Client: One aspartate stands out on this target, set in a strand with a phenylalanine as its neighbour. The protein is GatD, a subunit of lipid II isoglutaminyl synthase from Actinomycetota, and the binder is a nanobody.

The target sequence is: MTVTFLHLFPQQLGLNGETGNLDCLVKRLQWSGIEARVVVFDGSSSIPENIDAVFIGSGTLAGALEALERLGDQQGRLRELASEGVPFFALGLGWEILGESIQLLDGKLITGSGIFPSRSVRTKERASAECFGFDDFDNLTTGYANHSAEIELFEGVHPLIQLKAGFGNSSMSFAGLRPSEGLIAGNLMASRLNGPLLPLNPHLADQFLDLVSKKSRFSYRQESKEAEKADSYATRARIELSQRLAR

The starting nanobody is: QVQLVESVGGLVQPGDSLRLSCAASGPTFRIKTMAWFRQVPGKEREFVSHIGEEGNTRYADSVEGRFTISRDSAKRTVYLQMNTLAPEDTAAYYCAAMLKSYLPYRNPENYDSWGQGTLVTVSS

The two are predicted to dock like this:
Amino acid sequence: MTVTFLHLFPQQLGLNGETGNLDCLVKRLQWSGIEARVVVFDGSSSIPENIDAVFIGSGTLAGALEALERLGDQQGRLRELASEGVPFFALGLGWEILGESIQLLDGKLITGSGIFPSRSVRTKERASAECFGFDDFDNLTTGYANHSAEIELFEGVHPLIQLKAGFGNSSMSFAGLRPSEGLIAGNLMASRLNGPLLPLNPHLADQFLDLVSKKSRFSYRQESKEAEKADSYATRARIELSQRLAR
Amino acid sequence: QVQLVESVGGLVQPGDSLRLSCAASGPTFRIKTMAWFRQVPGKEREFVSHIGEEGNTRYADSVEGRFTISRDSAKRTVYLQMNTLAPEDTAAYYCAAMLKSYLPYRNPENYDSWGQGTLVTVSS
Repeated sequence: MTVTFLHLFPQQLGLNGETGNLDCLVKRLQWSGIEARVVVFDGSSSIPENIDAVFIGSGTLAGALEALERLGDQQGRLRELASEGVPFFALGLGWEILGESIQLLDGKLITGSGIFPSRSVRTKERASAECFGFDDFDNLTTGYANHSAEIELFEGVHPLIQLKAGFGNSSMSFAGLRPSEGLIAGNLMASRLNGPLLPLNPHLADQFLDLVSKKSRFSYRQESKEAEKADSYATRARIELSQRLAR
Repeated sequence: QVQLVESVGGLVQPGDSLRLSCAASGPTFRIKTMAWFRQVPGKEREFVSHIGEEGNTRYADSVEGRFTISRDSAKRTVYLQMNTLAPEDTAAYYCAAMLKSYLPYRNPENYDSWGQGTLVTVSS
């Protein structure tokens, strides 16, 4: 069994160490004895058959809008993959262009691919902060926010993380409400946290790989010595970050 | 293979306190959460409490405020301090360990290792 990742627009959406996130997913499969390969989509060819998972990183607004334009008629193919239950992991502006829409500062509305149940409103202010919180399984989750948009999840759609500190989907974190971050909906996972996110939070990587394993019908079980070592360092880093922020 | 051994339980009076311990051995670095469950004969196992890898804790509504889960600094032994015990707390108490971090911790089916169980009886 070879697990095939479709990597959307690494040239336009590869800032903030985003290749580290996909590398983490690939490495964790390899450590568990599962072959993995990455197929790049840059807009110059059609999306191949037999895609097991889709990954898209973050970048600049200009890069993201260029990526959305280059998707062109392949947006229909991506919507088909999502409707068939192929897992998607989307980060930052890669998430935003795969949502319903992006409202620009001048009020112009850019139609997104309509895969993620969310909509984005660009803002003049930049949210920049270290963050920590917890996922639905009570795992400590940490990272760094650096974005200029409010993201609204559709009614009933669940966030990925409940934050204790930092900035999430909405600026409402300043109102004393617990902010939320990211999105999880069926086989769709998204976040704007950097770090890179997945090496720092391997529980999210394993959650995603579990979704891939169920969809593509293989067994995923992370018990390797390599993961033991990597996860130990990540756990230490998350604890240190959260303790610093709680002071 | 992670192995778990609970301390001996006991017979106590209503209002008493009792402390259980659970010693883990083997590849304990793989443990993502430790939990206590309890079972009355003829009923399903009931979630009592868990402590995550990072030290965060959660409790069943029926025991919150009375029970406290903790662990030693080496993360090999987990404790359940049970205060203000009542007859409804009478059960076999089980320590459990989960090796995956992306499954609901309240569901006993998600736990990979279990202790032998220890009986706690609160007289009426």

Consultant: That is target D138, which the binder's H50, N56, R58 and Y105 gather around at the start. Numbering runs sequentially along each chain, not by an antibody scheme. The structures and binding effects here, however plausible, are computed and not measured.

Client: The first trial is R30I+E53L+K100L+L103T. Binder R30 forms a salt bridge with target E223 and E53 rests on target T235, while K100 and L103 graze target R221 and F137 respectively. Would this likely compromise the binder's hold?

Consultant: Yes, likely compromising it severely. The variant has no reliable modelled placement, so its contacts are unknown. Losing the salt bridge may contribute, but no single replacement can be blamed. The starting design remains the running best.

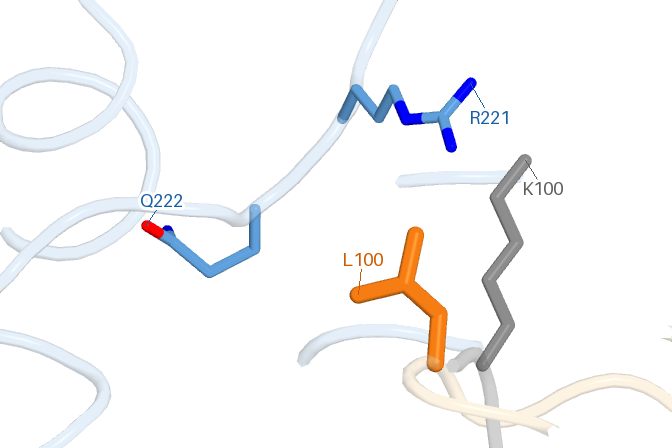
K100L near target R221 and Q222, overlaid on the earlier pose, with the old side chain gray, the new one orange and target residues blue. Each close-up shows one of several predicted models, with close polar atoms joined by dashes; a bond that most other predictions lack is treated as absent in the text.

Client: Next is E54D+L103V. In CDR2, binder E54 lies against target L140 and I239 and pairs with R238. In CDR3, L103 brushes target F137. Would you expect this to destabilise the complex?

Consultant: No, the complex is likely stabilised, and this becomes the running best. Binder D54 gives up R238 and I239 but stays against L140 and hydrogen-bonds to its backbone, while V103 still brushes F137. The shorter acid may fit the strand better, though neither replacement is isolated.

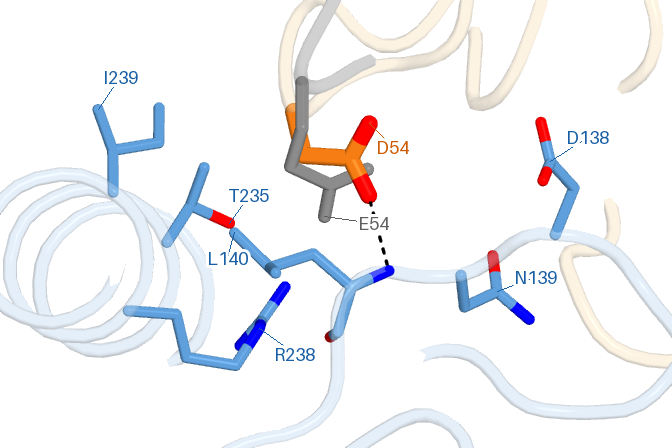
E54D among target L140, R238 and I239.

Client: Now E53A+R58N+S101R+Y102F. Binder E53 skims target T235, R58 forms a salt bridge with target D138, and the S101 backbone hydrogen-bonds to target N139. Binder Y102 lies across target F137, D206, Q207 and D210. Is predicted binding better, or not?

Consultant: Not. It's far worse, with no dependable pose, and the running best stands. Removing the charge facing D138 or the hydroxyl from a polar patch could hurt, as could arginine's bulk, but these causes can't be separated.

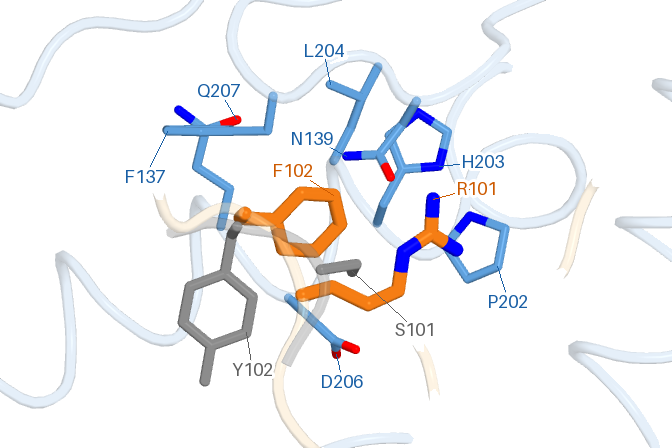
Y102F and S101R, overlaid on the earlier pose, near target F137, N139, D206 and Q207.

Client: What about F29Y+K100L? In CDR1, binder F29 leans on target E228, and in CDR3, K100 has no lasting contact. Would the hold likely suffer?

Consultant: Unlikely; the hold probably stays about the same, so neither replacement is kept here. Binder Y29 still leans on E228, and L100 settles against target R221. Leucine can lie along an arginine's hydrocarbon stretch, but that seems to add little.

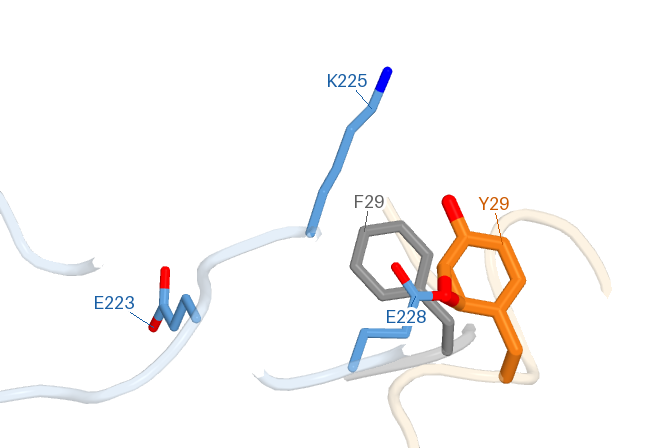
F29Y beside target E223, K225 and E228.

Client: Take K32R+H50T+N56Q+V103A. Binder K32 forms a salt bridge with target D231. Binder H50 and N56 hydrogen-bond to target D138, with N56 also meeting its backbone and target F134. Binder V103 grazes target F137. Would you expect a destabilised complex?

Consultant: Yes, it is likely much less stable, and the running best is unchanged. No trustworthy pose emerges. Hydrogen bonds depend on reach, so altering two partners of D138 together may be costly, though the other replacements could also matter.

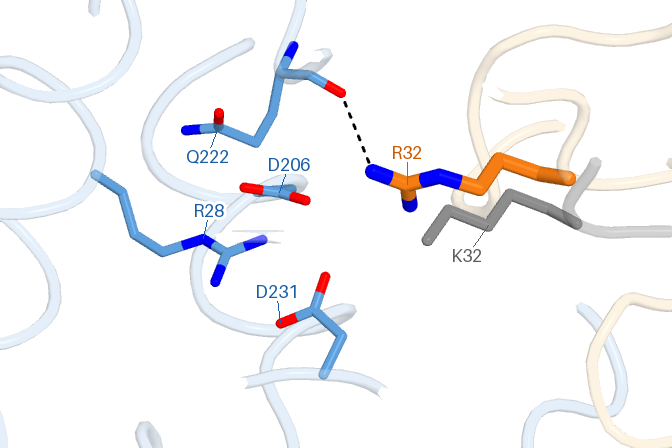
K32R with target Q222 and D231.

Client: Then F29Y+E53I+L99Y+K100L. Binder F29 sits on target E228 and E53 skims target T235, while L99 and K100 have no regular partners. Is binding predicted to be better, or not?

Consultant: Better, yes, and all four enter the running best. Binder Y29 spans target K225 and E228, and I53 lightly meets target T235 and I239. Binder Y99 brushes target R221 and E223, L100 rests on R221, and Y102 gains a hydrogen bond to the target Y220 backbone. The salt bridges from binder R30 and K32 drop out. Since F29Y+K100L changed little earlier, the gain probably needs E53I, L99Y or both, perhaps through added nonpolar contact.

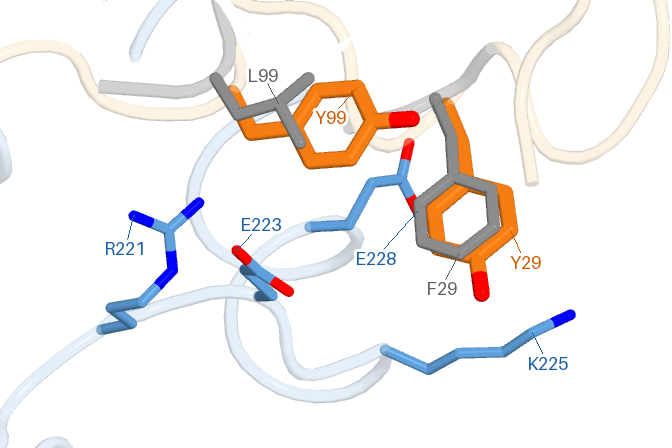
F29Y and L99Y with target R221, E223, K225 and E228.

Client: Consider S101Y. Binder S101 hydrogen-bonds through its backbone to target N139. Would this likely loosen the hold?

Consultant: Unlikely; it probably stays much the same, and the running best keeps serine. Binder Y101 retains the backbone bond and reaches target H203 and D206. Binder R30 regains its salt bridge to target E223, but Y102 loses its bond to target Y220, so gains and losses may cancel.

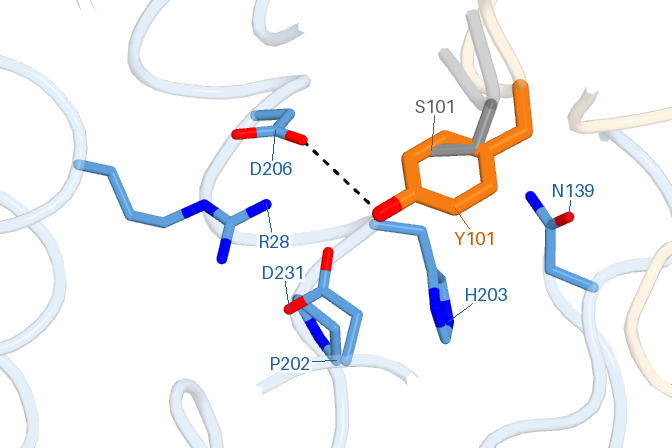
S101Y near target N139, H203 and D206.

Client: And L100V, where binder L100 rests on target R221? Would you expect that to destabilise the complex?

Consultant: No, stability likely stays about level, and leucine remains. Valine rests on R221 too, which suggests either nonpolar side chain can supply this contact.

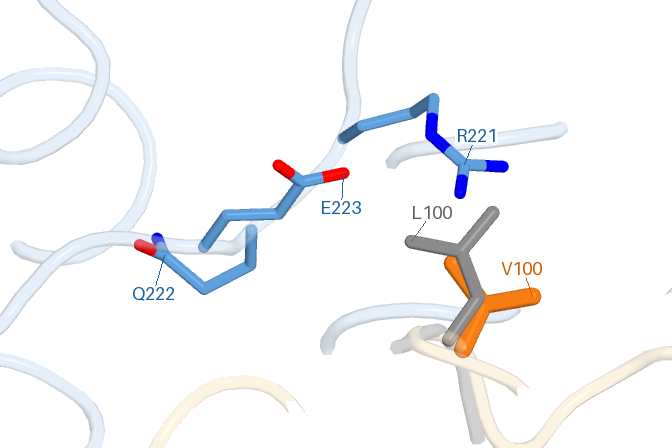
L100V beside target R221, Q222 and E223.

Client: Next comes Y99R+S101N+Y102M+V103H, all in CDR3. Binder Y99 brushes target R221 and E223, S101 bonds to target N139, and V103 grazes target F137. Binder Y102 covers target D206, Q207 and D210 and bonds to the Y220 backbone. Is predicted binding better, or not?

Consultant: Not. It's much worse, the pose is too uncertain to read, and the running best stands. Methionine has neither tyrosine's ring nor its hydroxyl. Both trials that replace binder Y102 fare badly, which suggests it matters, but each changes other residues too.

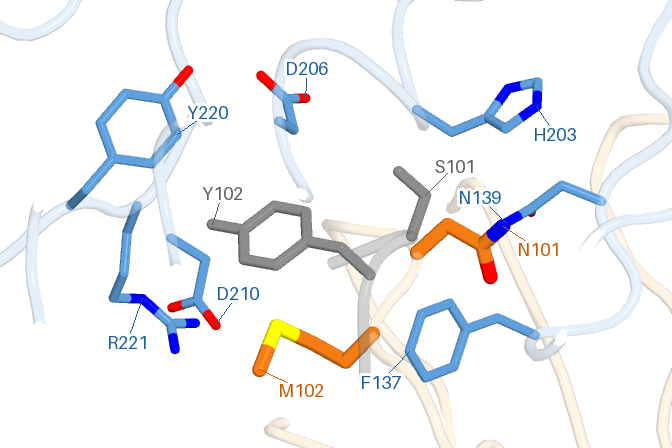
Y102M and S101N, overlaid on the earlier pose, near target N139, D206, D210 and Y220.

Client: Now R30F+D54Y+P104G+D112G. Binder R30 skims target E223, D54 bonds to the target L140 backbone, and P104 sits on target F137. Binder D112 pairs with target R221, though close to the like-charged E223. Would this likely compromise the hold?

Consultant: Yes, likely by a wide margin, so none is kept. Binder F30 lies against E223. Binder Y54 spreads over target N139, L140, T235, R238 and I239 and hydrogen-bonds to R238, but the L140 backbone bond is gone. Binder G104 only grazes F137 and G112 has no steady partner. Binder Y29 also leaves target K225, and Y102 loses its bond to target Y220. These losses, plus the flexibility glycines bring to CDR3, may outweigh the wider contact.

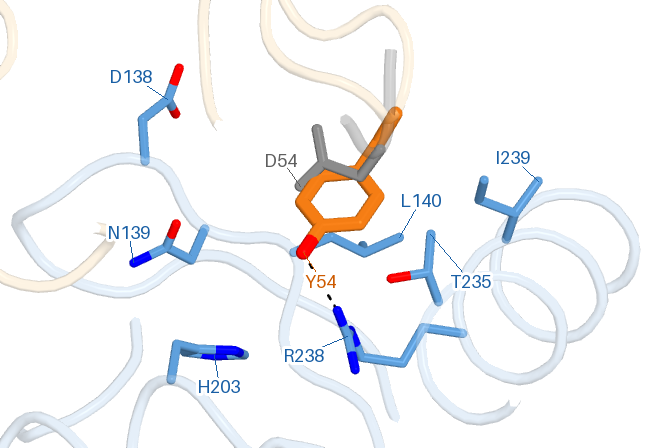
D54Y among target N139, L140, T235, R238 and I239.

Client: What of G55L? Binder G55, in CDR2, has no consistent target contact. Would you expect the complex to be destabilised?

Consultant: No, it is likely stabilised, giving a new running best. Binder L55 nestles against target I239, plausibly covering a hydrophobic helix surface that glycine cannot reach. Elsewhere, binder Y29 adds target S224 and R30 recovers its salt bridge with target E223.

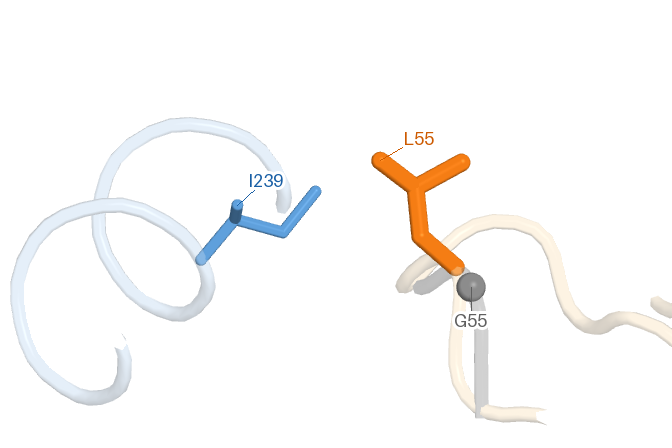
G55L next to target I239.

Client: Then T33S. Binder T33, in CDR1, has no steady partner on the target. Is predicted binding better, or not?

Consultant: Better, yes, and serine joins the running best. It has no steady partner either, but binder Y105 gains a hydrogen bond to target D138 while N56 loses one. Removing a methyl group may let the loops settle differently; the contacts don't really explain the gain.

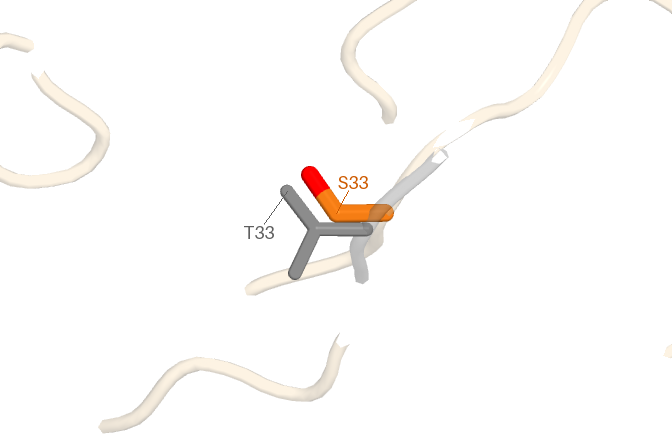
T33S, with no target residue close enough to draw.

Client: Consider N56Q alone. Binder N56 lies against target F134 and hydrogen-bonds to the D138 backbone. Would it likely weaken the hold?

Consultant: Unlikely; the hold probably changes little, and asparagine stays. The longer glutamine keeps F134 but loses the backbone bond, so that bond seems dispensable here.

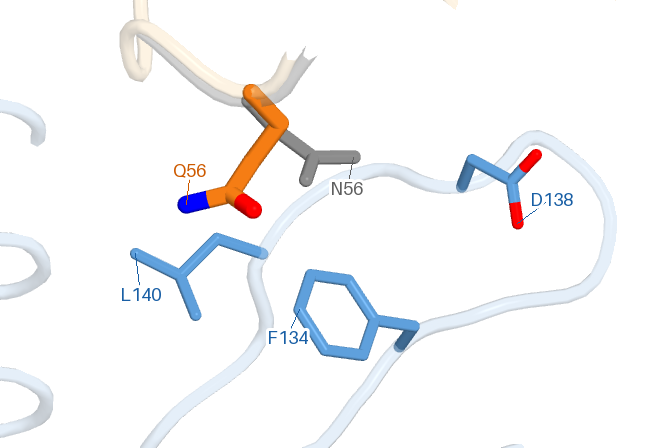
N56Q near target F134, D138 and L140.

Client: And D54K? Binder D54 rests on target L140 and bonds to its backbone. Would you expect this to destabilise the complex?

Consultant: Yes, it is likely destabilised greatly, so aspartate stays. Lysine still touches L140 but loses the bond, and its positive charge may be unwelcome near target R238. Binder N56 and Y102 gain hydrogen bonds to target D138 and the Q222 backbone respectively, but Y29 leaves target S224 and K225, and R30 fits less closely against target E223.

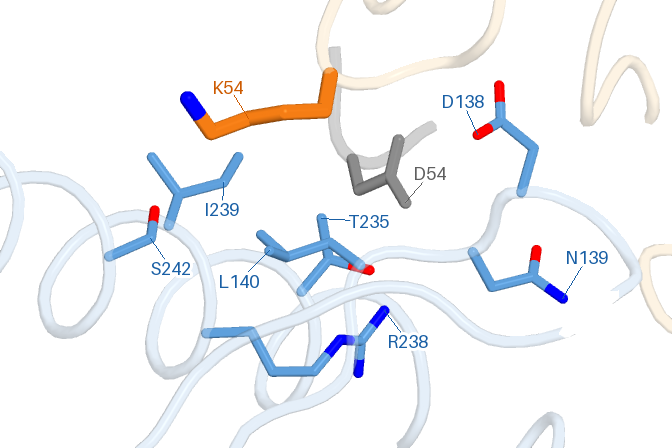
D54K among target L140, R238 and I239.

Client: Which design is best overall?

Consultant: The one from the T33S trial, carrying F29Y+T33S+E53I+E54D+G55L+L99Y+K100L+L103V. It is predicted to bind far better than the start, with a confidently modelled interface.

Its sequence is: QVQLVESVGGLVQPGDSLRLSCAASGPTYRIKSMAWFRQVPGKEREFVSHIGIDLNTRYADSVEGRFTISRDSAKRTVYLQMNTLAPEDTAAYYCAAMYLSYVPYRNPENYDSWGQGTLVTVSS

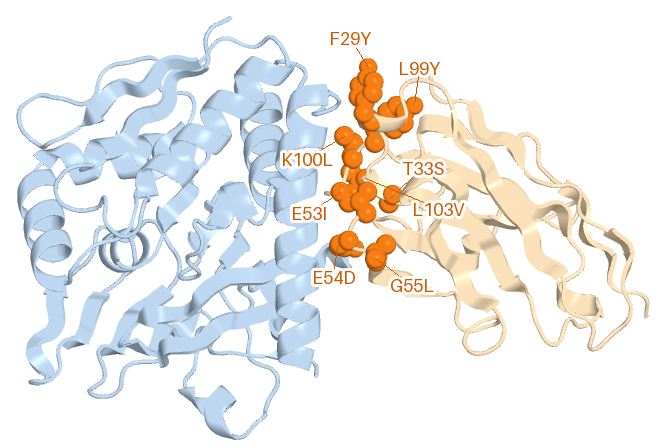
The final complex, with the target pale blue, the binder pale orange and side chains that differ from the start as orange spheres.

Client: So what does this target want from a binder?

Consultant: The predictions favor a short acid at binder position 54, bonding to the target L140 backbone, a leucine at 55 against target I239, and a small serine at 33. Those have the most direct support.

The best model also surrounds target D138 with binder R58, Y105 and N56, and covers target F137 with P104, Y105 and Y102, the last extending to the helix at D206, Q207 and D210. Along the target's R221 to E228 stretch, it uses tyrosines at binder 29 and 99, a nonpolar residue at 100, and salt bridges from R30 and D112. Support for these comes mainly from modelled contacts and combined replacements.

Binder positions 56, 100 and 101 tolerate some change with little predicted effect. The predictions argue against a positive charge at 54 and, less cleanly, against stripping rings from CDR3 or changing several partners of target F137 and D138 at once.